# A nanobody against an ArsR family regulator

A phenylalanine projects from a helix of the target, a bacterial ArsR family transcriptional regulator, beside a strand whose backbone is available for hydrogen bonding. The binder was a nanobody (VHH) modelled against this surface. All structures and effects on binding here came from prediction, and none was measured.

Target sequence: MLQEDSRTIAETIGARVGLSAAAVQRRIKRLRANGVIAREVAVLDPEAVGVGMTFIVAVEMEHGQRDVLDAFRKQALADAAVQQCYHVTGRTDFVLVVNCRDLSEFDAFTNRMFFDNCEVRHFTTSVVLDRIKAGLTIPLDGG

Starting nanobody: EVQLVESGGGVVQPGGSLRLSCVASRIDSRYDMMAWYRQTPGNQRDWLATIVLETITDYADSVKGRFTVSRDNAKNTVYLQMNSLRPEDTALYYCRDYNSIYWGQGTLVTVSS

Predicted starting complex, target first:
Amino acid sequence: MLQEDSRTIAETIGARVGLSAAAVQRRIKRLRANGVIAREVAVLDPEAVGVGMTFIVAVEMEHGQRDVLDAFRKQALADAAVQQCYHVTGRTDFVLVVNCRDLSEFDAFTNRMFFDNCEVRHFTTSVVLDRIKAGLTIPLDGG
Amino acid sequence: EVQLVESGGGVVQPGGSLRLSCVASRIDSRYDMMAWYRQTPGNQRDWLATIVLETITDYADSVKGRFTVSRDNAKNTVYLQMNSLRPEDTALYYCRDYNSIYWGQGTLVTVSS
Repeated sequence: MLQEDSRTIAETIGARVGLSAAAVQRRIKRLRANGVIAREVAVLDPEAVGVGMTFIVAVEMEHGQRDVLDAFRKQALADAAVQQCYHVTGRTDFVLVVNCRDLSEFDAFTNRMFFDNCEVRHFTTSVVLDRIKAGLTIPLDGG
Repeated sequence: EVQLVESGGGVVQPGGSLRLSCVASRIDSRYDMMAWYRQTPGNQRDWLATIVLETITDYADSVKGRFTVSRDNAKNTVYLQMNSLRPEDTALYYCRDYNSIYWGQGTLVTVSS
């Protein structure tokens, strides 16, 4: 099963916002053309696809130099287990959302990302016990 | 910073049992992810088992059915019960907190015939 049907029929949207299907389609086309809609994705049920565990990892780097931070960004971008990575203010430098099938895969992930990385000073791991609300939806005006 | 102290290692016969302990310095270990590893000379540390909370556990195939990880939150201690020990289980054993990148000194287990 796909994560979420990413195709929203223009008639359904139009009914919710008081527009015809054609007007919705023209607005969606404009949003794609000007870059406001960056991507369209399906939202998957993790259990249905065998991803059993989610972890939130806060990472503090040993040094704040640009090349060190950029190397970590590239590593996080390349790792398929990393669903989200944020560079944040405060004591930690990065916050990751990590999806794994089990603890064995998460252990391997921590070894390659943190334990074998002398530029990581500290990290904190939280196991997600319940995905109460986990979406990428951005509220739109006029809703 | 979490400090971890491993203990309980020793010399045992093949087929024997040992119980390793890992005392953590953190106040609230109910939420920690803790793991056991072992290392033989010249090799990387091998993951053995992880415990989350009191009941969520996972094991490496090489130790499933022989090793059991558990914890006692009142003592801030994680255990590794090792049964049916074999000579290839001879190693330096480490515990790990997934909130730290540091390793302790470990505890030596020797299984000799």

Residues are numbered sequentially along each chain, without an antibody numbering scheme. The helical phenylalanine is target Phe115, and the strand includes target His122 to Val127. At the start, the binder's CDR3 loop lay against both, while CDR2 covered target Leu103. Each trial made swaps in the parent, the best binder up to that point.

## Trial 1: CDR2 and CDR3

With D58N+S100R, computed binding went down sharply. Binder Asp58 had packed on target Leu103 and hydrogen-bonded to the Ser104 backbone, despite the nearby negative charge of target Asp102. Binder Ser100 had only grazed target Phe115 and Phe123. Asparagine removes the charge repulsion but is generally a weaker hydrogen-bond acceptor, and arginine adds bulk. The variant could not be placed reliably, so the cause remained open.

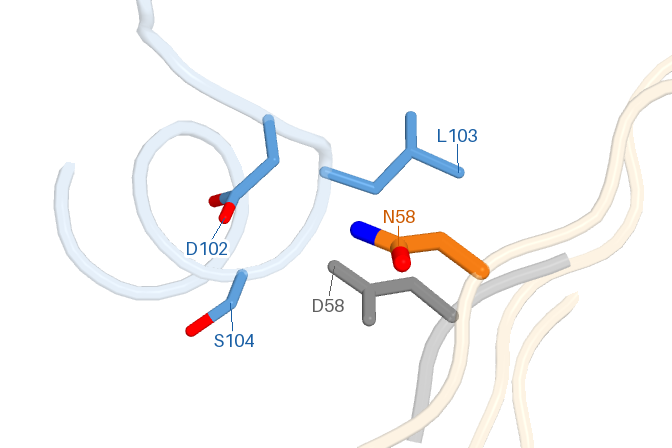
D58N near target Asp102, Leu103 and Ser104, with the old side chain in gray, the new one in orange and target residues in blue. Each close-up shows one of several predicted models, with close polar atoms joined by dashes; the description keeps to bonds found in a majority of the models.

## Trial 2: Position 98

Predicted binding was weaker with Y98K. Binder Tyr98 had packed against target Phe106, Asp107 and Thr110, hydrogen-bonded to Asp107, and used its backbone to bond with Thr125. Lysine might have paired with Asp107, but no dependable pose emerged. A flexible, charged chain was probably a poor substitute for the ring.

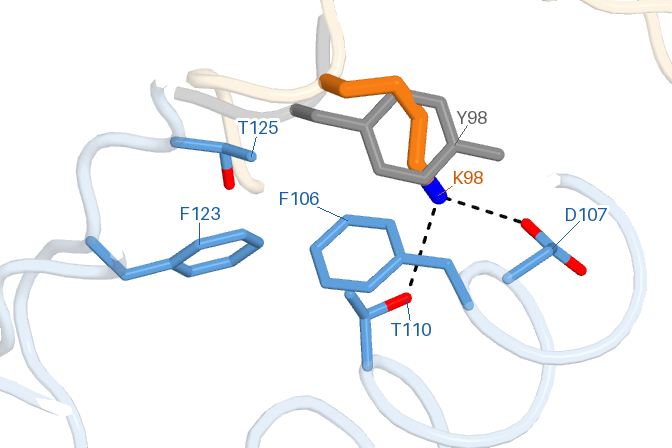
Y98K among target Phe106, Asp107, Thr110 and Thr125.

## Trial 3: Positions 53 and 98

L53V+Y98T was computed to be unfavorable, and the binder's position became uncertain. Binder Leu53 had made only slight contact with target Leu129, so Tyr98 had more to lose. Threonine keeps a hydroxyl but lacks tyrosine's reach, which may explain the result, although the swaps were not separated.

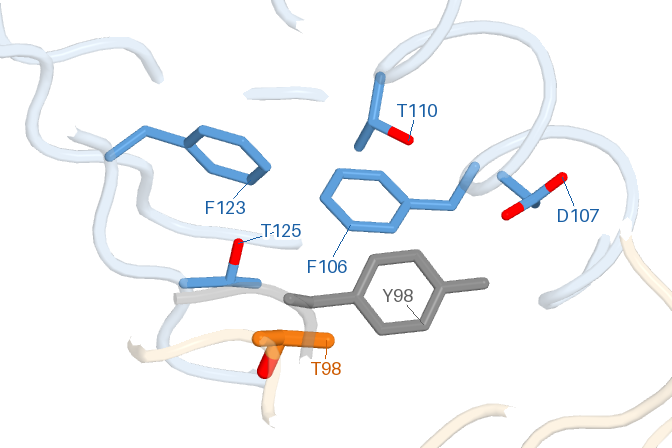
Y98T with target Phe106, Asp107, Thr110 and Thr125.

## Trial 4: Both ends of CDR3

R96W+Y102N was predicted to stabilize the complex, and the variant became the parent. Binder Arg96 had packed on target Phe115, and binder Tyr102 had brushed target Arg121, yet neither replacement held a steady contact.

The new contacts appeared elsewhere. Binder Met33 and Tyr98 packed on target Thr125, and Tyr98 formed a backbone-to-backbone hydrogen bond with it, while leaving target Asp107 and Thr110. The binder seemed to settle toward the strand, though this trial could not show which swap was responsible.

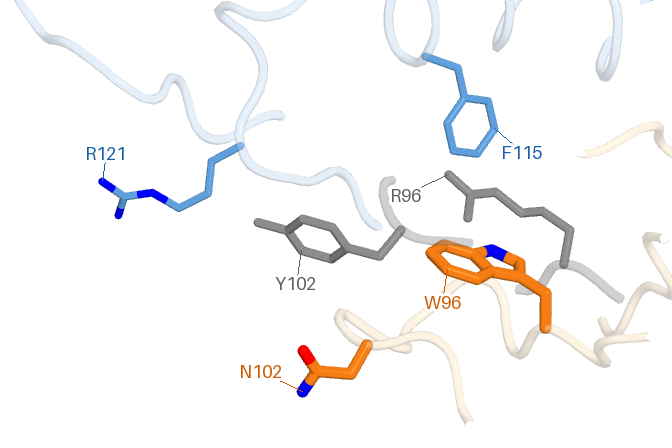
R96W+Y102N with target Phe115 and Arg121.

## Trial 5: CDR1

Computed binding went up with M33F+M34V, and both swaps were carried forward. Binder Met33 had packed on target Phe55, Phe106 and Thr125. Phe33 kept these partners and added Ser126 and Val127, plausibly because a broad ring suits this largely nonpolar patch. Binder Val52 also gained packing on target Val127, while Tyr98 lost its packing on Phe106 and Thr125. Position 34 had no steady contact before or after, but an indirect contribution remained possible.

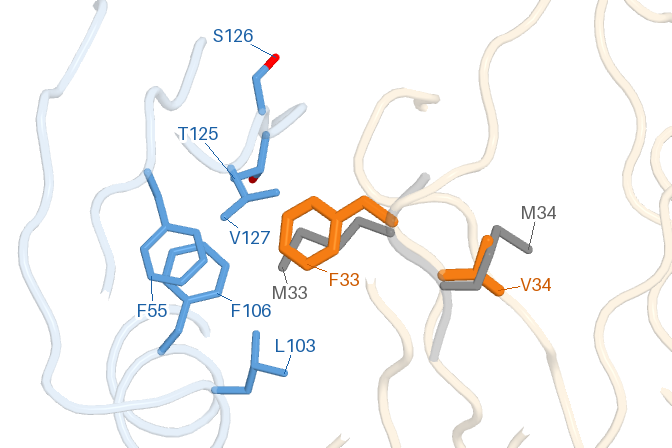
M33F+M34V with target Phe55, Phe106, Thr125, Ser126 and Val127.

## Trial 6: Positions 50 and 58

T50V+D58G made predicted binding much weaker. Binder Val50 packed on target Leu103, as the similarly shaped threonine had. Gly58, however, hardly reached Leu103 and lost the hydrogen bond to the target's Ser104 backbone. Those losses probably outweighed any relief from removing the charge beside target Asp102.

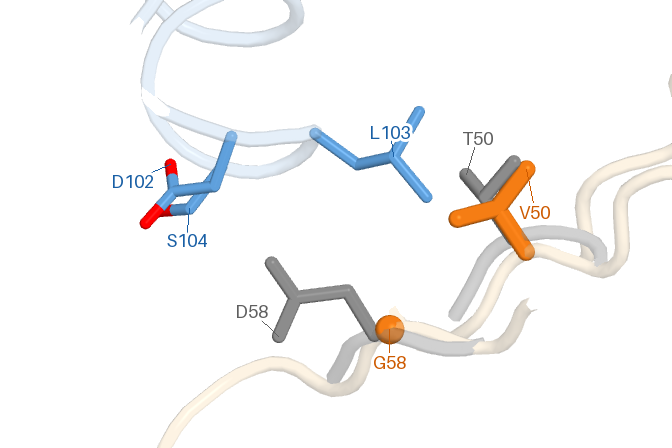
T50V+D58G beside target Asp102, Leu103 and Ser104.

## Trial 7: Serine at 98

On its own, Y98S was computed to be strongly unfavorable, and it left no reliable pose. In this parent, binder Tyr98's steady contact was its backbone bond to target Thr125, which serine could in principle also make. The contacts therefore did not explain the loss, but the ring may have helped hold CDR3 in shape.

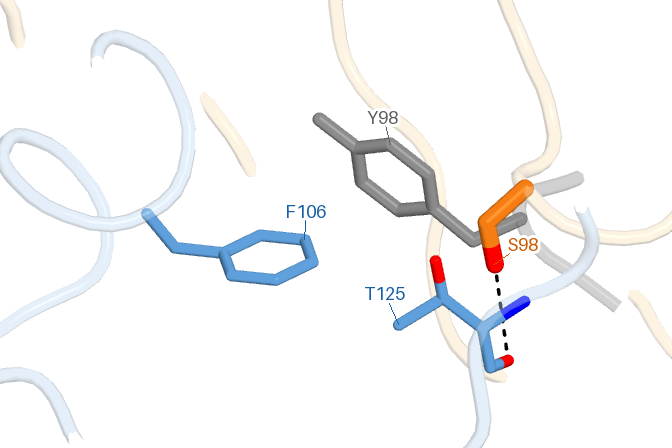
Y98S near target Phe106 and Thr125.

## Trial 8: Positions 50 and 100

T50D+S100N was predicted to destabilize the complex greatly. Binder Thr50 had rested on target Leu103, while Ser100 had skimmed target Phe123 and Thr124. A carboxylate pays a high price for shedding water against a leucine, which made Asp50 a reasonable suspect. With two swaps and no trustworthy pose, that remained an inference.

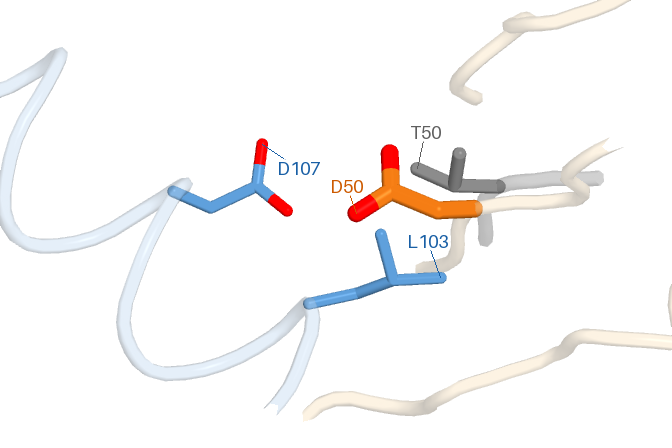
T50D near target Leu103 and Asp107.

## Trial 9: Positions 53 and 99

Computed binding fell steeply with L53P+N99Q. Binder Pro53 packed on target Leu129, as leucine did in this parent. Binder Gln99 kept asparagine's hydrogen bond to target Ser126 and added one to the Thr125 backbone, and Tyr98 regained packing on Thr125. These contacts did not account for the decline, though proline may have strained CDR2.

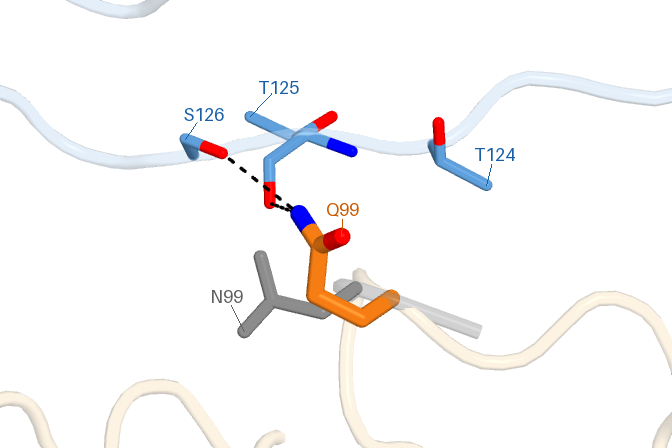
N99Q along target Thr124, Thr125 and Ser126.

## Trial 10: Positions 33 and 59

F33S+Y59D left predicted binding about the same, and the parent was kept. Binder Ser33 gave up the ring's broad packing and only grazed target Val127. Binder Asp59 lightly touched target Ser104, where tyrosine had made no steady contact. Meanwhile, binder Tyr98 gained packing on target Phe106, Thr125 and Val127, perhaps compensating by covering the vacated patch.

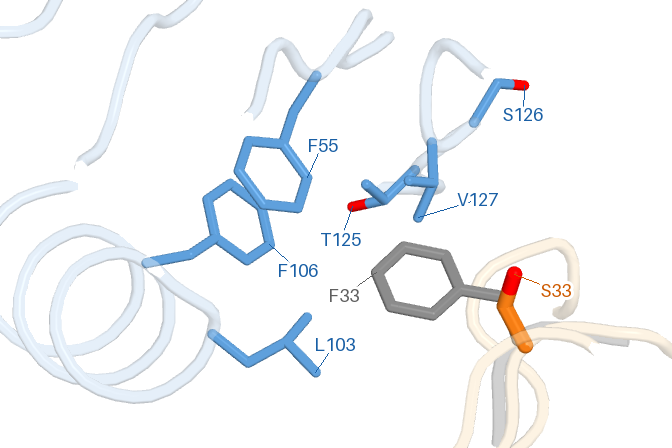
F33S facing target Phe55, Phe106, Thr125, Ser126 and Val127.

## Trial 11: Position 56

I56L was computed to be roughly neutral and was not adopted. Binder Ile56 had brushed target Leu103, and leucine brushed both Leu103 and target Met53. Exchanging similar nonpolar side chains at the rim presumably changed little of the buried surface.

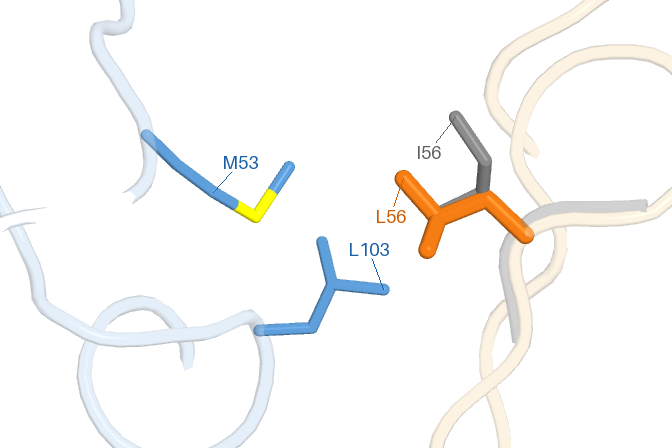
I56L beside target Met53 and Leu103.

## Trial 12: Position 96

Predicted binding was far weaker with W96R, which restored the starting residue. In this parent, binder Trp96 packed on both target Phe115 and Phe123. Arginine packed on Phe123 and hydrogen-bonded to its backbone, and binder Tyr98 also gained packing there, but position 96 lost contact with Phe115. This single swap showed that tryptophan was preferred, probably because its large ring suits two phenylalanines better than a charged group does.

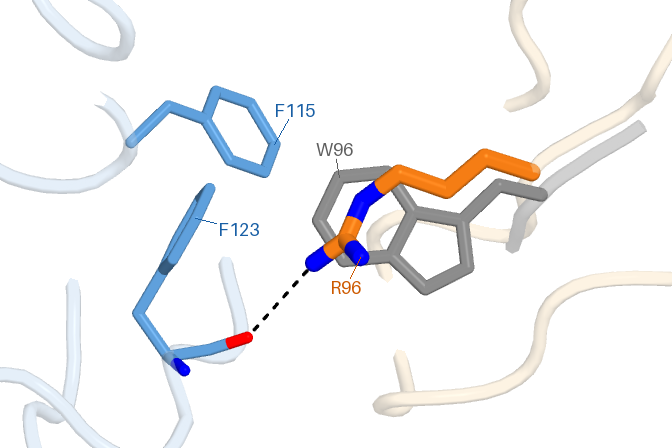
W96R with target Phe115 and Phe123.

## Trial 13: Phenylalanine at 53, serine at 98

L53F+Y98S sent computed binding far down, and the complex could not be modelled with confidence. The parent's Leu53 had packed on target Leu129, and its Tyr98 had bonded to the target's Thr125 backbone. Y98S alone had already caused a large predicted loss, so the larger residue at 53 offered no evident rescue.

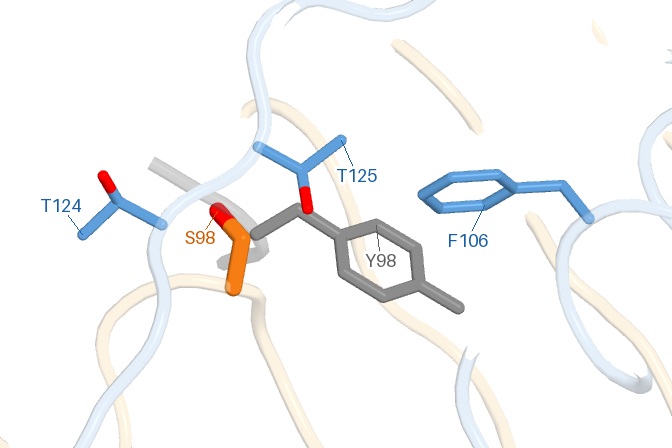
Y98S with target Phe106, Thr124 and Thr125.

## Trial 14: Positions 98 and 101

Y98F+I101D was computed to be highly unfavorable, with no dependable placement of the binder. Phenylalanine kept the ring of binder Tyr98, beside target Thr125, and removed only its hydroxyl. Aspartate put a charge where binder Ile101 had packed on target His122. Either could have mattered, so this did not prove that the hydroxyl was needed.

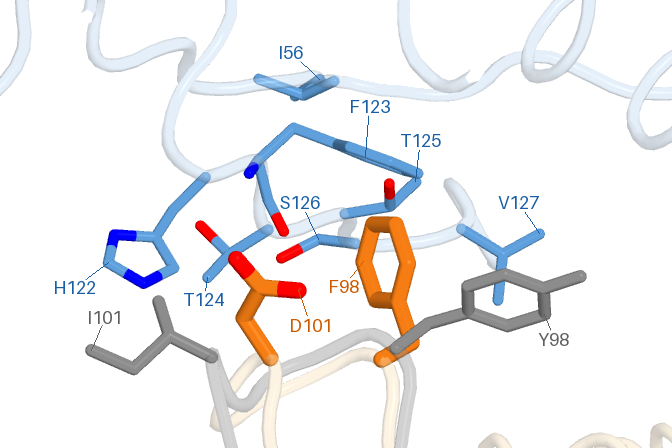
Y98F+I101D laid onto the parent's pose, along target His122 to Val127.

## Trial 15: Phenylalanine at 53, leucine at 98

The pair L53F+Y98L was predicted to destabilize the complex severely. No reliable pose showed whether the parent's contacts with target Leu129 and Thr125 survived. Leucine at binder position 98 is nonpolar but lacks a flat ring and a hydroxyl. The result fitted a preference for tyrosine, although Phe53 might also have contributed.

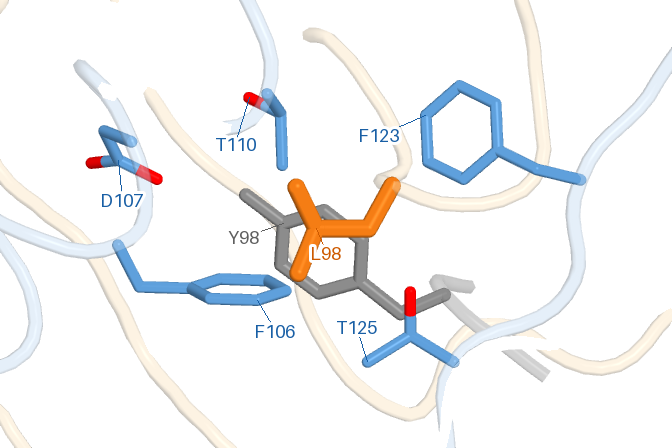
Y98L near target Phe106, Asp107, Thr110 and Thr125.

## Trial 16: Position 102

N102Y, a return to the starting residue, made predicted binding stronger and gave a new parent. Neither residue at binder position 102 held a steady target contact, but binder Tyr98 regained packing on target Phe106. Tyr102 may have acted indirectly by supporting CDR3. Together with trial 12, this suggested that Trp96 had supplied the gain in trial 4.

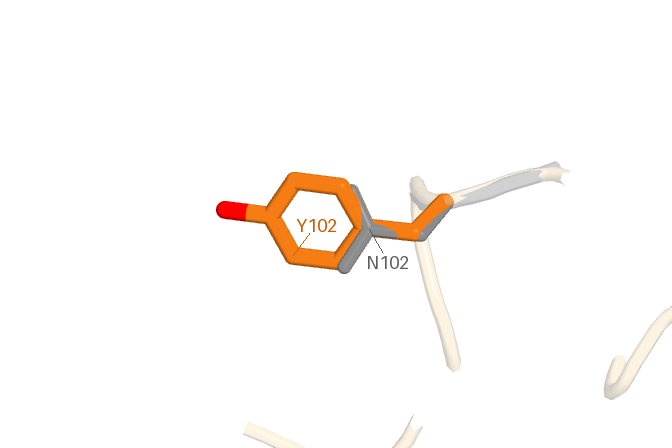
N102Y, with no target residue close enough to be drawn.

## Trial 17: Positions 52 and 96

With V52W+W96Y, computed binding dropped a long way and the pose became unreliable. Binder Val52 had packed on target Leu103 and Val127, where tryptophan may have been too bulky. Tyrosine at 96 may also have covered target Phe115 and Phe123 less well than tryptophan. The two effects could not be separated.

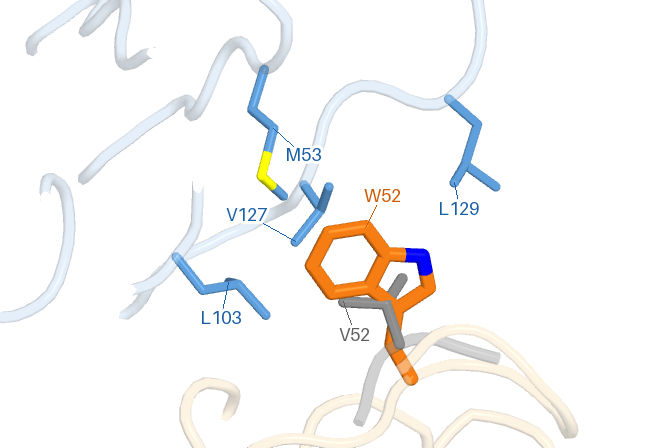
V52W among target Met53, Leu103, Val127 and Leu129.

## The resulting design

The best design was the parent from trial 16, which differed from the start by M33F+M34V+R96W. Its predicted binding was far stronger than the starting nanobody's, and its interface was modelled with confidence.

Final nanobody: EVQLVESGGGVVQPGGSLRLSCVASRIDSRYDFVAWYRQTPGNQRDWLATIVLETITDYADSVKGRFTVSRDNAKNTVYLQMNSLRPEDTALYYCWDYNSIYWGQGTLVTVSS

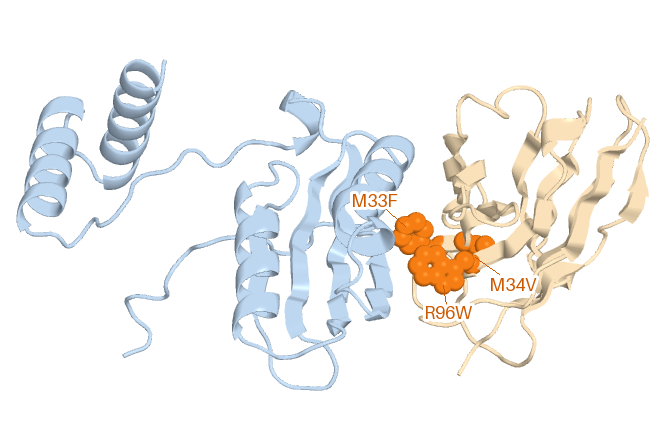
The whole final complex, with the target in pale blue, the binder in pale orange and the side chains that differ from the start as orange spheres.

## What this target wants from a binder

The predictions favored aromatic cover for the target's phenylalanines. Binder Trp96 packed on target Phe115 and Phe123, and framework Tyr37 and Trp103 also met Phe115. Binder Phe33 covered target Phe55, Phe106 and Val127, although a variant with serine there held level as Tyr98 spread onto the patch.

Along the target strand, they favored tyrosine at binder position 98, packing on Phe106 and bonding backbone to backbone with Thr125. Every variant that replaced it lost predicted binding. Beside it, binder Asn99 hydrogen-bonded to target Ser126 and Ile101 packed on His122, while Tyr102 was preferred to asparagine without a steady contact of its own.

Around target Leu103, Val127 and Leu129, the favored design kept modest, uncharged side chains: binder Thr50, Val52 and Leu53. Binder Asp58 bonded to the target's Ser104 backbone despite the nearby Asp102, and framework Trp47 packed on Ser104 and Asp107.

The predictions argued most directly against arginine at binder position 96 and lysine or serine at 98. Paired swaps gave less certain warnings against charge at 50 or 101, bulk at 52, proline at 53, and replacing Asp58.